# Tuning a minibinder against a DUF5666 protein

The target is a DUF5666 domain-containing protein from an unclassified Aureimonas: MTTPSQIDVSTLREGDVVTVRGKIIEMGKAGPLVSIDTLNPDPSGAFHHSRLDIVSVEPHPLKVGDRVLRGTSEVNIRAIAGEWAWTTWPNSESGAVSRLSDLVRA

The starting design is a 90-residue minibinder: NLIPFRIYLIKDGENVEVVVAGLKEEDDGKIDEQEAAKKNIIKAKEILEKNGIDVSKLRFENMLVYKSMAEEIIPAFFPGKEVSKHDVVV

Computed backbone of the complex, before any changes:
């Protein structure tokens, strides 16, 4: 029995890469069969996070279209050039440039 | 709330876009950036109209950018396009 995951799922975003723990459930003819569903060892298709033992997360890099915090303001990334992001306020053509490193996922 | 700005013309062949760049100082943390950007674009349109340019046919965008870095940063957002300044100071 492994320690339950400490990943805060509320911080996950589309495009994040996750590492999940699996269990060998059978030694088949073509090699071991591995289950990654903690509730149903032989599932198919997409999995809800509560069925997986997620052990680590690699957040995706910021990209155009992401909603981020610039200081206390929520803005959208309109364009990226190297280390710079051109951000725009919601429902506005007005914006400001920030370093990508100064932006926080919303 | 109006801050200094510069008007940049972005040319891609026959297509022209205008970028109104508000020039921030590093210690300008007390300004209302969103309001300043709105005022800058309004004033930029007035200046271009007074110089005989039909602004109704132009695409306008604006950005606030640190003054010390504007010449490096602004062209980086328009790779492969001709970036020039309209020689008007506000």
């Amino acid at each position: 029995m492994t320690t339950p995951s400490q990943i805060d799922v509320s911080t996950l975003r589309e495009g994040d890469v996750v590492t999940v723990r699996g269990k060998i459930i059978e030694m088949g003819k073509a090699g071991p069969l591995v289950s990654i569903d903690t509730l149903n060892p032989d599932p198919s298709g997409a999995f809800h996070h509560s069925r997986l033992d997620i052990v680590s997360v690699e957040p995706h890099p910021l990209k155009v279209g992401d909603r981020v915090l610039r200081g206390t303001s929520e803005v959208n990334i309109r364009a990226i050039a190297g280390e710079w992001a051109w951000t725009t306020w919601p429902n506005s053509e007005s914006g400001a440039v920030s370093r990508l490193s100064d932006l926080v996922r919303a | 709330n109006l801050i200094p700005f510069r008007i940049y013309l972005i040319k891609d062949g026959e297509n022209v876009e205008v970028v109104v760049a508000g020039l921030k100082e590093e210690d300008d943390g007390k300004i209302d950036e969103q309001e300043a950007a709105k005022k800058n674009i309004i004033k930029a349109k007035e200046i271009l109209e007074k110089n005989g340019i039909d602004v109704s046919k132009l695409r306008f965008e604006n950005m606030l950018v640190y003054k010390s870095m504007a010449e490096e940063i602004i062209p980086a957002f328009f790779p492969g396009k001709e970036v020039s300044k309209h020689d008007v100071v506000v």

The site consists mostly of strands. The binder's third strand pairs with the backbone of target G95 and V97, its second helix covers a hydrophobic patch around target W84 and W86, and its first helix reaches target R70 and W89. Residues below belong to the binder unless marked as the target's.

All structures and binding effects here are model predictions, and experiments might show otherwise. Each variant is made from, and compared with, the incumbent, meaning the best design so far.

## E33→D, E61→Y, F77→M

Problem: What do a shorter acid, a new tyrosine and a flexible methionine do?

Solution: They are predicted to impair binding. D33 loses the salt bridge to target R70, although D32 picks one up. Y61 gives up the bridge to target R78 and rests against target W86 and E93. M77 keeps the phenylalanine's neighbors, so any cost there is not evident from its contacts.

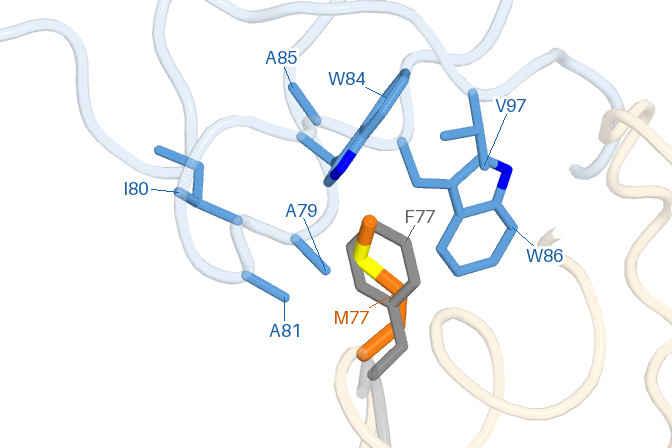
F77→M beside target W84, W86 and V97, with the old side chain gray, the new one orange and target residues blue. Dashes in these pictures mark polar contacts in a single prediction; the text follows the consensus of the predictions, so the two can differ.

## Q34→E, L64→I, F77→T

Problem: How do two beta-branched residues and an extra acid fare?

Solution: The calculation strongly disfavors them and cannot place the binder reliably. Previously, Q34 met target W89, L64 paired with the target strand, and F77 covered the hydrophobic patch. Small, polar threonine is probably a poor substitute for that ring, but its effect is not isolated.

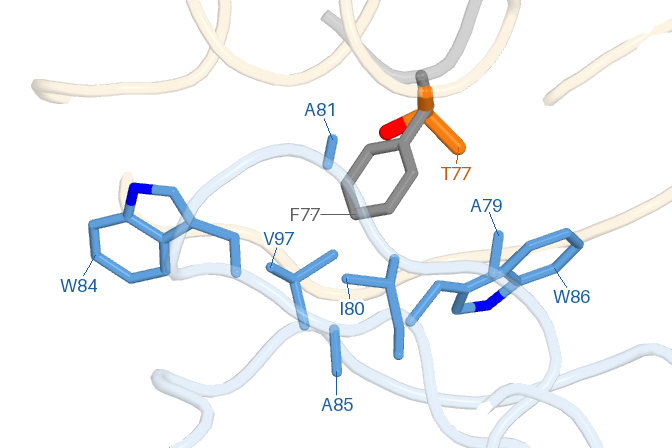
F77→T among target A79, I80, A81, W84 and W86.

## E33→L, E61→I, I73→M

Problem: What if two acids turn hydrophobic while I73 becomes methionine?

Solution: This is expected to hurt badly. The salt bridges to target R70 and R78 disappear, and L33 only grazes target W89. I61 still meets target W86, and M73 target W84 and V97, so the mutated residues surrender charge pairing without finding new partners.

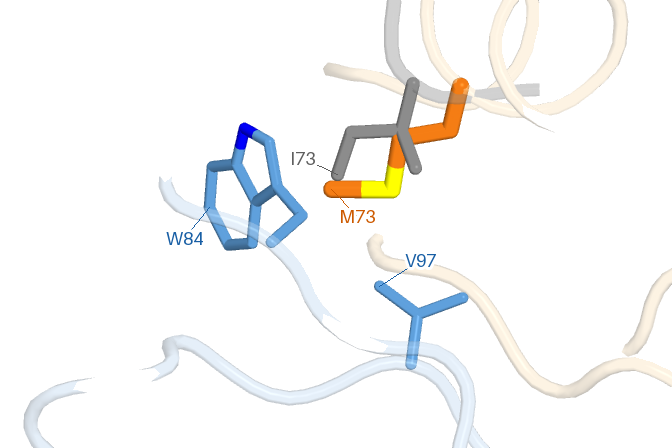
I73→M beside target W84 and V97.

## E61→K, M69→E, P75→K

Problem: What follows from reversing one charge and adding two more?

Solution: The variant is predicted to improve binding and becomes the incumbent. K61 loses the salt bridge to target R78 but stays against target W86, while E69, like the methionine, lies against target W84. K75 makes no lasting target contact.

Elsewhere, A37 meets target W89, E72 meets target W84, and R59 no longer sits near the like charge of target R78. These shifts may outweigh the lost bridge and F78's departure from target W86, though no single mutation can take the credit.

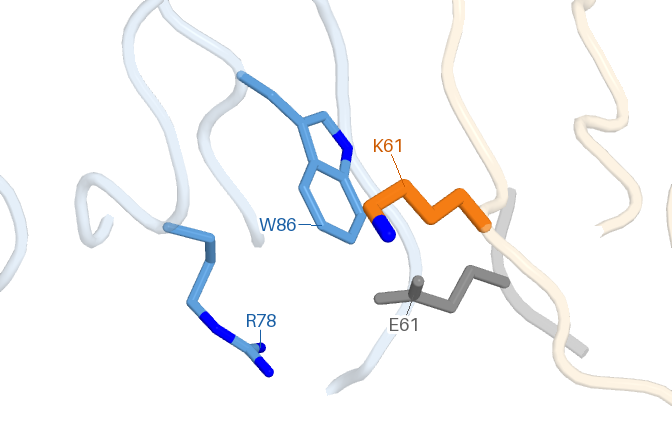
E61→K with target R78 and W86.

## E33→T, L64→F, F77→W

Problem: How does the site respond to larger aromatics and a threonine at 33?

Solution: The combination is predicted to destabilize the complex greatly. T33 loses the bridge to target R70, which again pairs with D32. F64 keeps its backbone bonds and reaches target W89. W77, despite its size, loses target I80, A85 and V97, suggesting that its ring fits the patch less well.

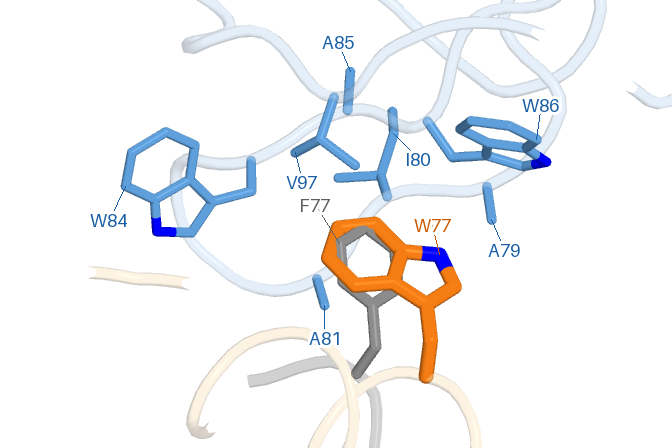
F77→W among target I80, W84, A85, W86 and V97.

## N62→Y, L64→Q, V65→G

Problem: What happens when the pairing strand changes at three positions?

Solution: It is heavily disfavored by the calculation, which finds no dependable bound arrangement. In the incumbent, N62 and L64 hydrogen-bond to the target backbone and V65 touches target V97. Glycine removes that side chain and generally weakens strands, so it may undermine the pairing.

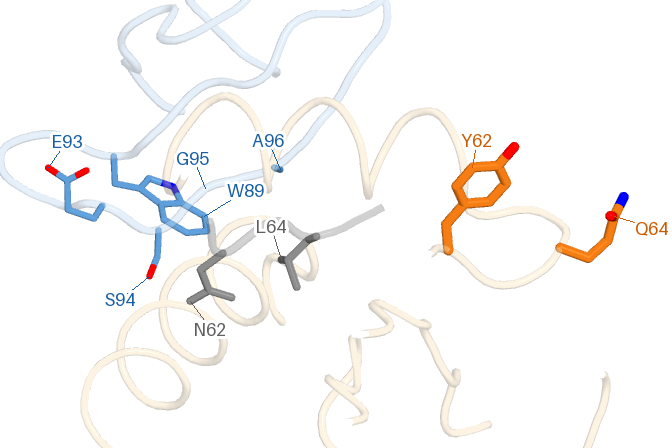
N62→Y and L64→Q, laid onto the earlier design's pose, near target W89, S94, G95 and A96.

## K61→Q, L64→F, A76→R

Problem: What comes of a neutral amide, a phenyl ring and an arginine?

Solution: They are predicted to impair binding severely. Yet Q61 adds a hydrogen bond to target R78, F64 reaches target W89, and R76 forms a salt bridge with target E83 where alanine only skimmed the surface. A37 loses target W89, and R59 again approaches the like charge of target R78, but the contacts do not clearly explain so large a setback.

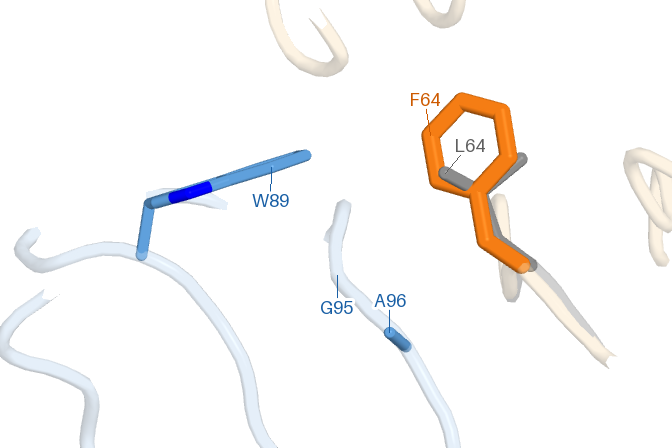
L64→F beside target W89, G95 and A96.

## N40→L, N62→L, K67→V

Problem: What if three polar residues become aliphatic?

Solution: This variant is predicted to stabilize the complex and takes over as incumbent. L62 loses asparagine's hydrogen bond to target S94 but still rests against it. Its backbone keeps the bonds to target W86 and G95 and adds one to target E93, which also gains a salt bridge from R59 and contact with K61.

Extended strand pairing is a plausible reason. L40 and V67 have no lasting target contact, though they could contribute through the binder's own fold.

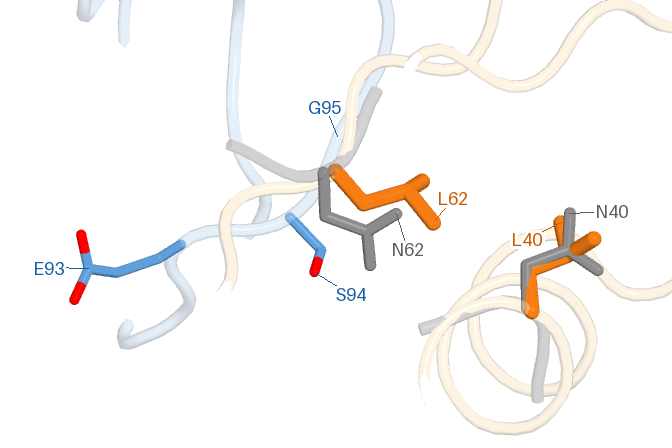
N62→L and N40→L, shown with target E93, S94 and G95.

## E69→M, I73→F, A76→P

Problem: How does the second helix take methionine, phenylalanine and proline?

Solution: The set is expected to hurt substantially. Each keeps its predecessor's neighbors around target W84, while L62 trades its backbone bond with target E93 for one with target S94. Proline may distort the helix, or the larger F73 may shift the binder.

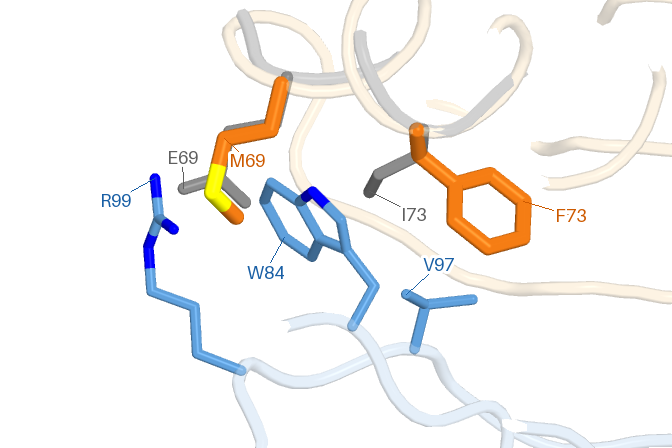
I73→F and E69→M near target W84, V97 and R99.

## E33→S, I41→V, I73→H

Problem: What do two smaller side chains and a histidine bring?

Solution: The calculation disfavors them by a wide margin. S33 loses the bridge to target R70, and E72 leaves target W84. V41, like isoleucine, only brushes target S94. H73 remains against target W84 and V97, where a polar ring probably suits less well than isoleucine.

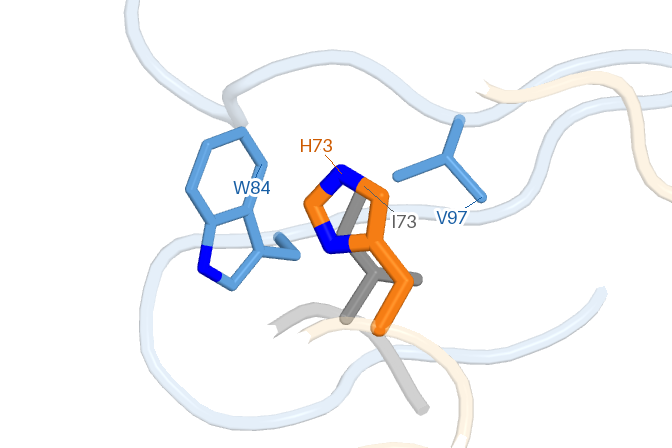
I73→H beside target W84 and V97.

## A37→Q, M63→K, A76→K

Problem: How do a glutamine and two lysines behave at the interface?

Solution: They are predicted to destabilize the complex sharply. Q37 gains a hydrogen bond to target S94, and K76 stays peripheral. K63 brings a charge to methionine's place against target W86 and V97, probably at a cost in lost hydration. Nearby, K61 leaves target W86, and L62 loses its bonds to target W86 and E93.

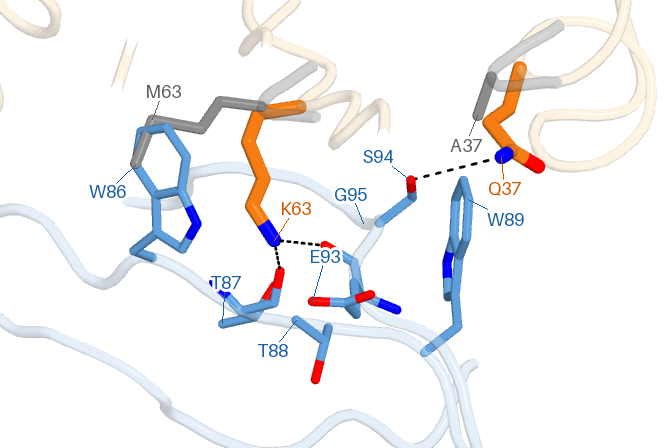
M63→K and A37→Q with target W86, W89 and S94.

## K61→R, L62→K, E69→F

Problem: What results from a more basic strand and an aromatic at 69?

Solution: The variant is predicted to impair binding greatly. K62 forms a salt bridge with target E93 but lacks leucine's backbone bonds, and L64 loses its bond to target G95. R61 scarcely reaches target W86, while F69 stays on target W84. The new charge pair appears to be poor compensation for a fraying strand.

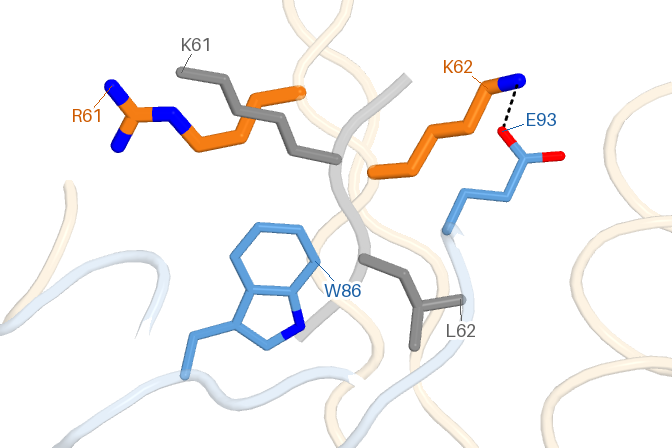
L62→K and K61→R near target W86 and E93, with the old binder laid onto the new pose.

## E14→K, E17→W, S56→K

Problem: What does mutating three positions outside the interface do?

Solution: Predicted binding is essentially unchanged, and the incumbent stays. The loop residues K14 and K56 remain free of the target. W17, on the second strand, now reaches target W86, but the added aromatic contact brings no evident net gain.

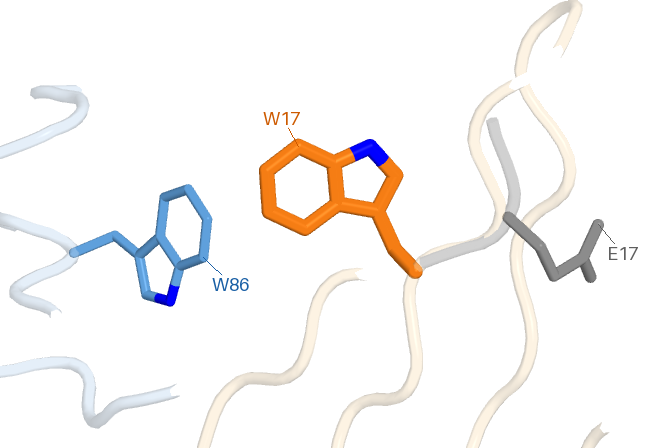
E17→W beside target W86, with the old binder laid onto the new pose.

## K43→E, A44→V, M63→L

Problem: How does leucine at 63 fare alongside two mutations in the first helix?

Solution: Together they are expected to hurt a great deal. Positions 43 and 44 still make no lasting target contact. L63 keeps target W86 and V97 and adds target G95 and A96, but neighboring L62 loses its bonds to target W86 and E93. Branched leucine may seat the strand differently from flexible methionine, though the helix mutations could also matter.

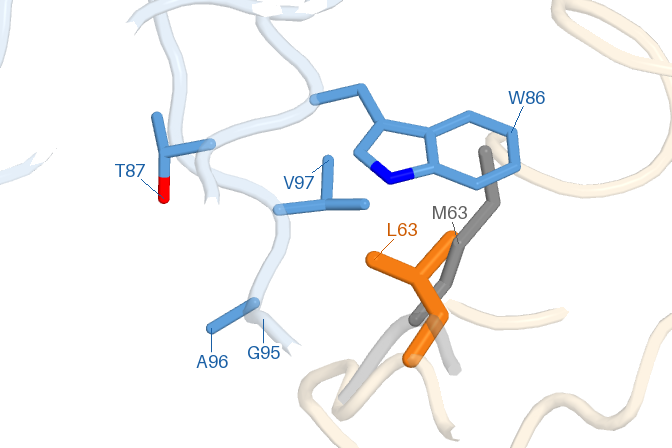
M63→L among target W86, G95, A96 and V97.

## Q34→L, F60→N, L62→Y

Problem: What if the strand loses a ring at 60 and gains one at 62, with leucine at 34?

Solution: This is disfavored by the calculation. L34 keeps target W89, and position 60 remains marginal. Y62 bonds through its backbone to target S94 and G95, but no longer to target W86 or E93. R59 also loses its bridge to target E93, suggesting a looser hold at this end of the strand.

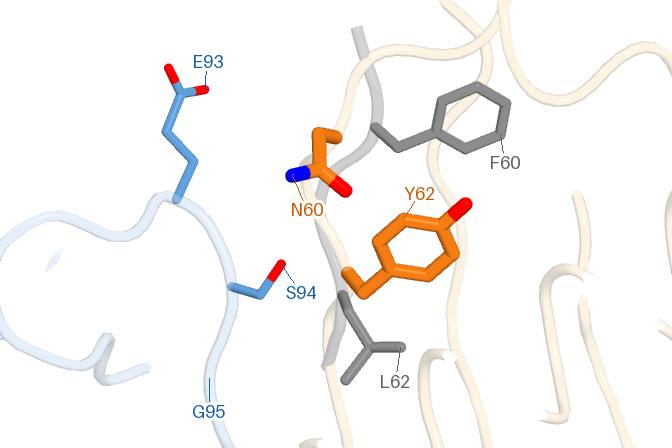
L62→Y and F60→N beside target E93, S94 and G95.

## E33→D, L62→F, L64→Q

Problem: What is the effect of a shorter acid, with phenylalanine and glutamine on the strand?

Solution: The mutations are predicted to destabilize the complex severely. F62 and Q64 preserve their predecessors' contacts, but D33 loses target R70 and W89, and K61 leaves target E93. Aspartate's shorter reach is a likely contributor, although the strand mutations may carry costs of their own.

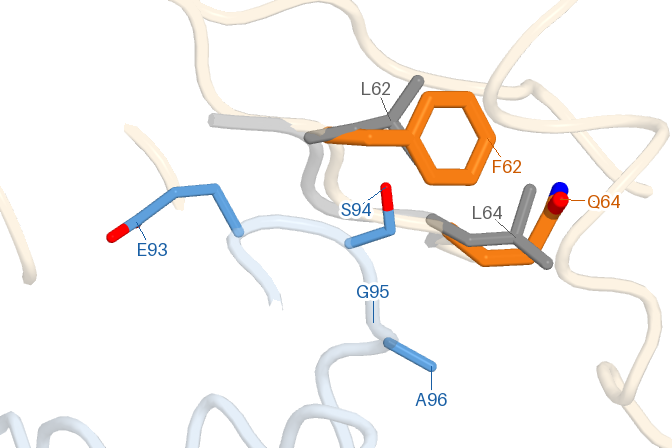
L62→F and L64→Q along target E93, S94, G95 and A96.

## The final design

The best design overall is: NLIPFRIYLIKDGENVEVVVAGLKEEDDGKIDEQEAAKKLIIKAKEILEKNGIDVSKLRFKLMLVYVSEAEEIIKAFFPGKEVSKHDVVV

It combines E61→K, M69→E and P75→K with N40→L, N62→L and K67→V. It is predicted to bind far better than the start, with a confidently modelled interface.

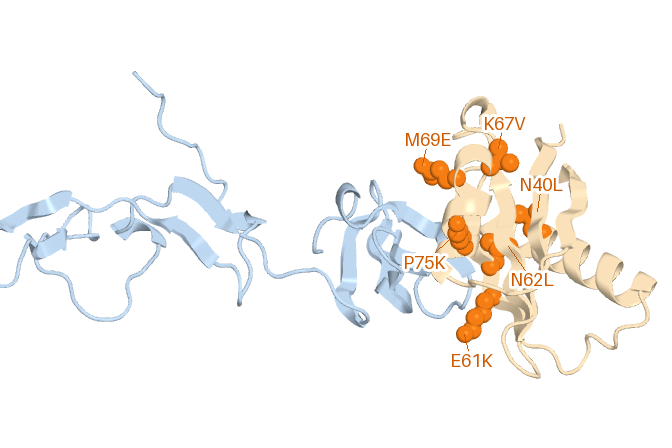
The final complex, with the target pale blue, the binder pale orange and side chains that differ from the start as orange spheres.

## What this target wants

The predictions favor a strand paired with the backbone of target E93, G95 and V97, carrying leucine at 62, methionine at 63, leucine at 64 and valine at 65. Beside it, R59 pairs with target E93, and K61 lies along target W86.

On the hydrophobic patch around target W84, they favor phenylalanine at 77 and isoleucine at 73, with glutamate at 69 and a small alanine at 76. Position 33 is best left as glutamate, which reaches both target R70 and W89. Every variant replacing it is disfavored.

The calculations argue against shortening or neutralizing E33, putting lysine at 62 or 63, swapping the F77 ring, and gaining side-chain contacts at the expense of backbone pairing. Because the mutations come in groups, each of these preferences is an inference.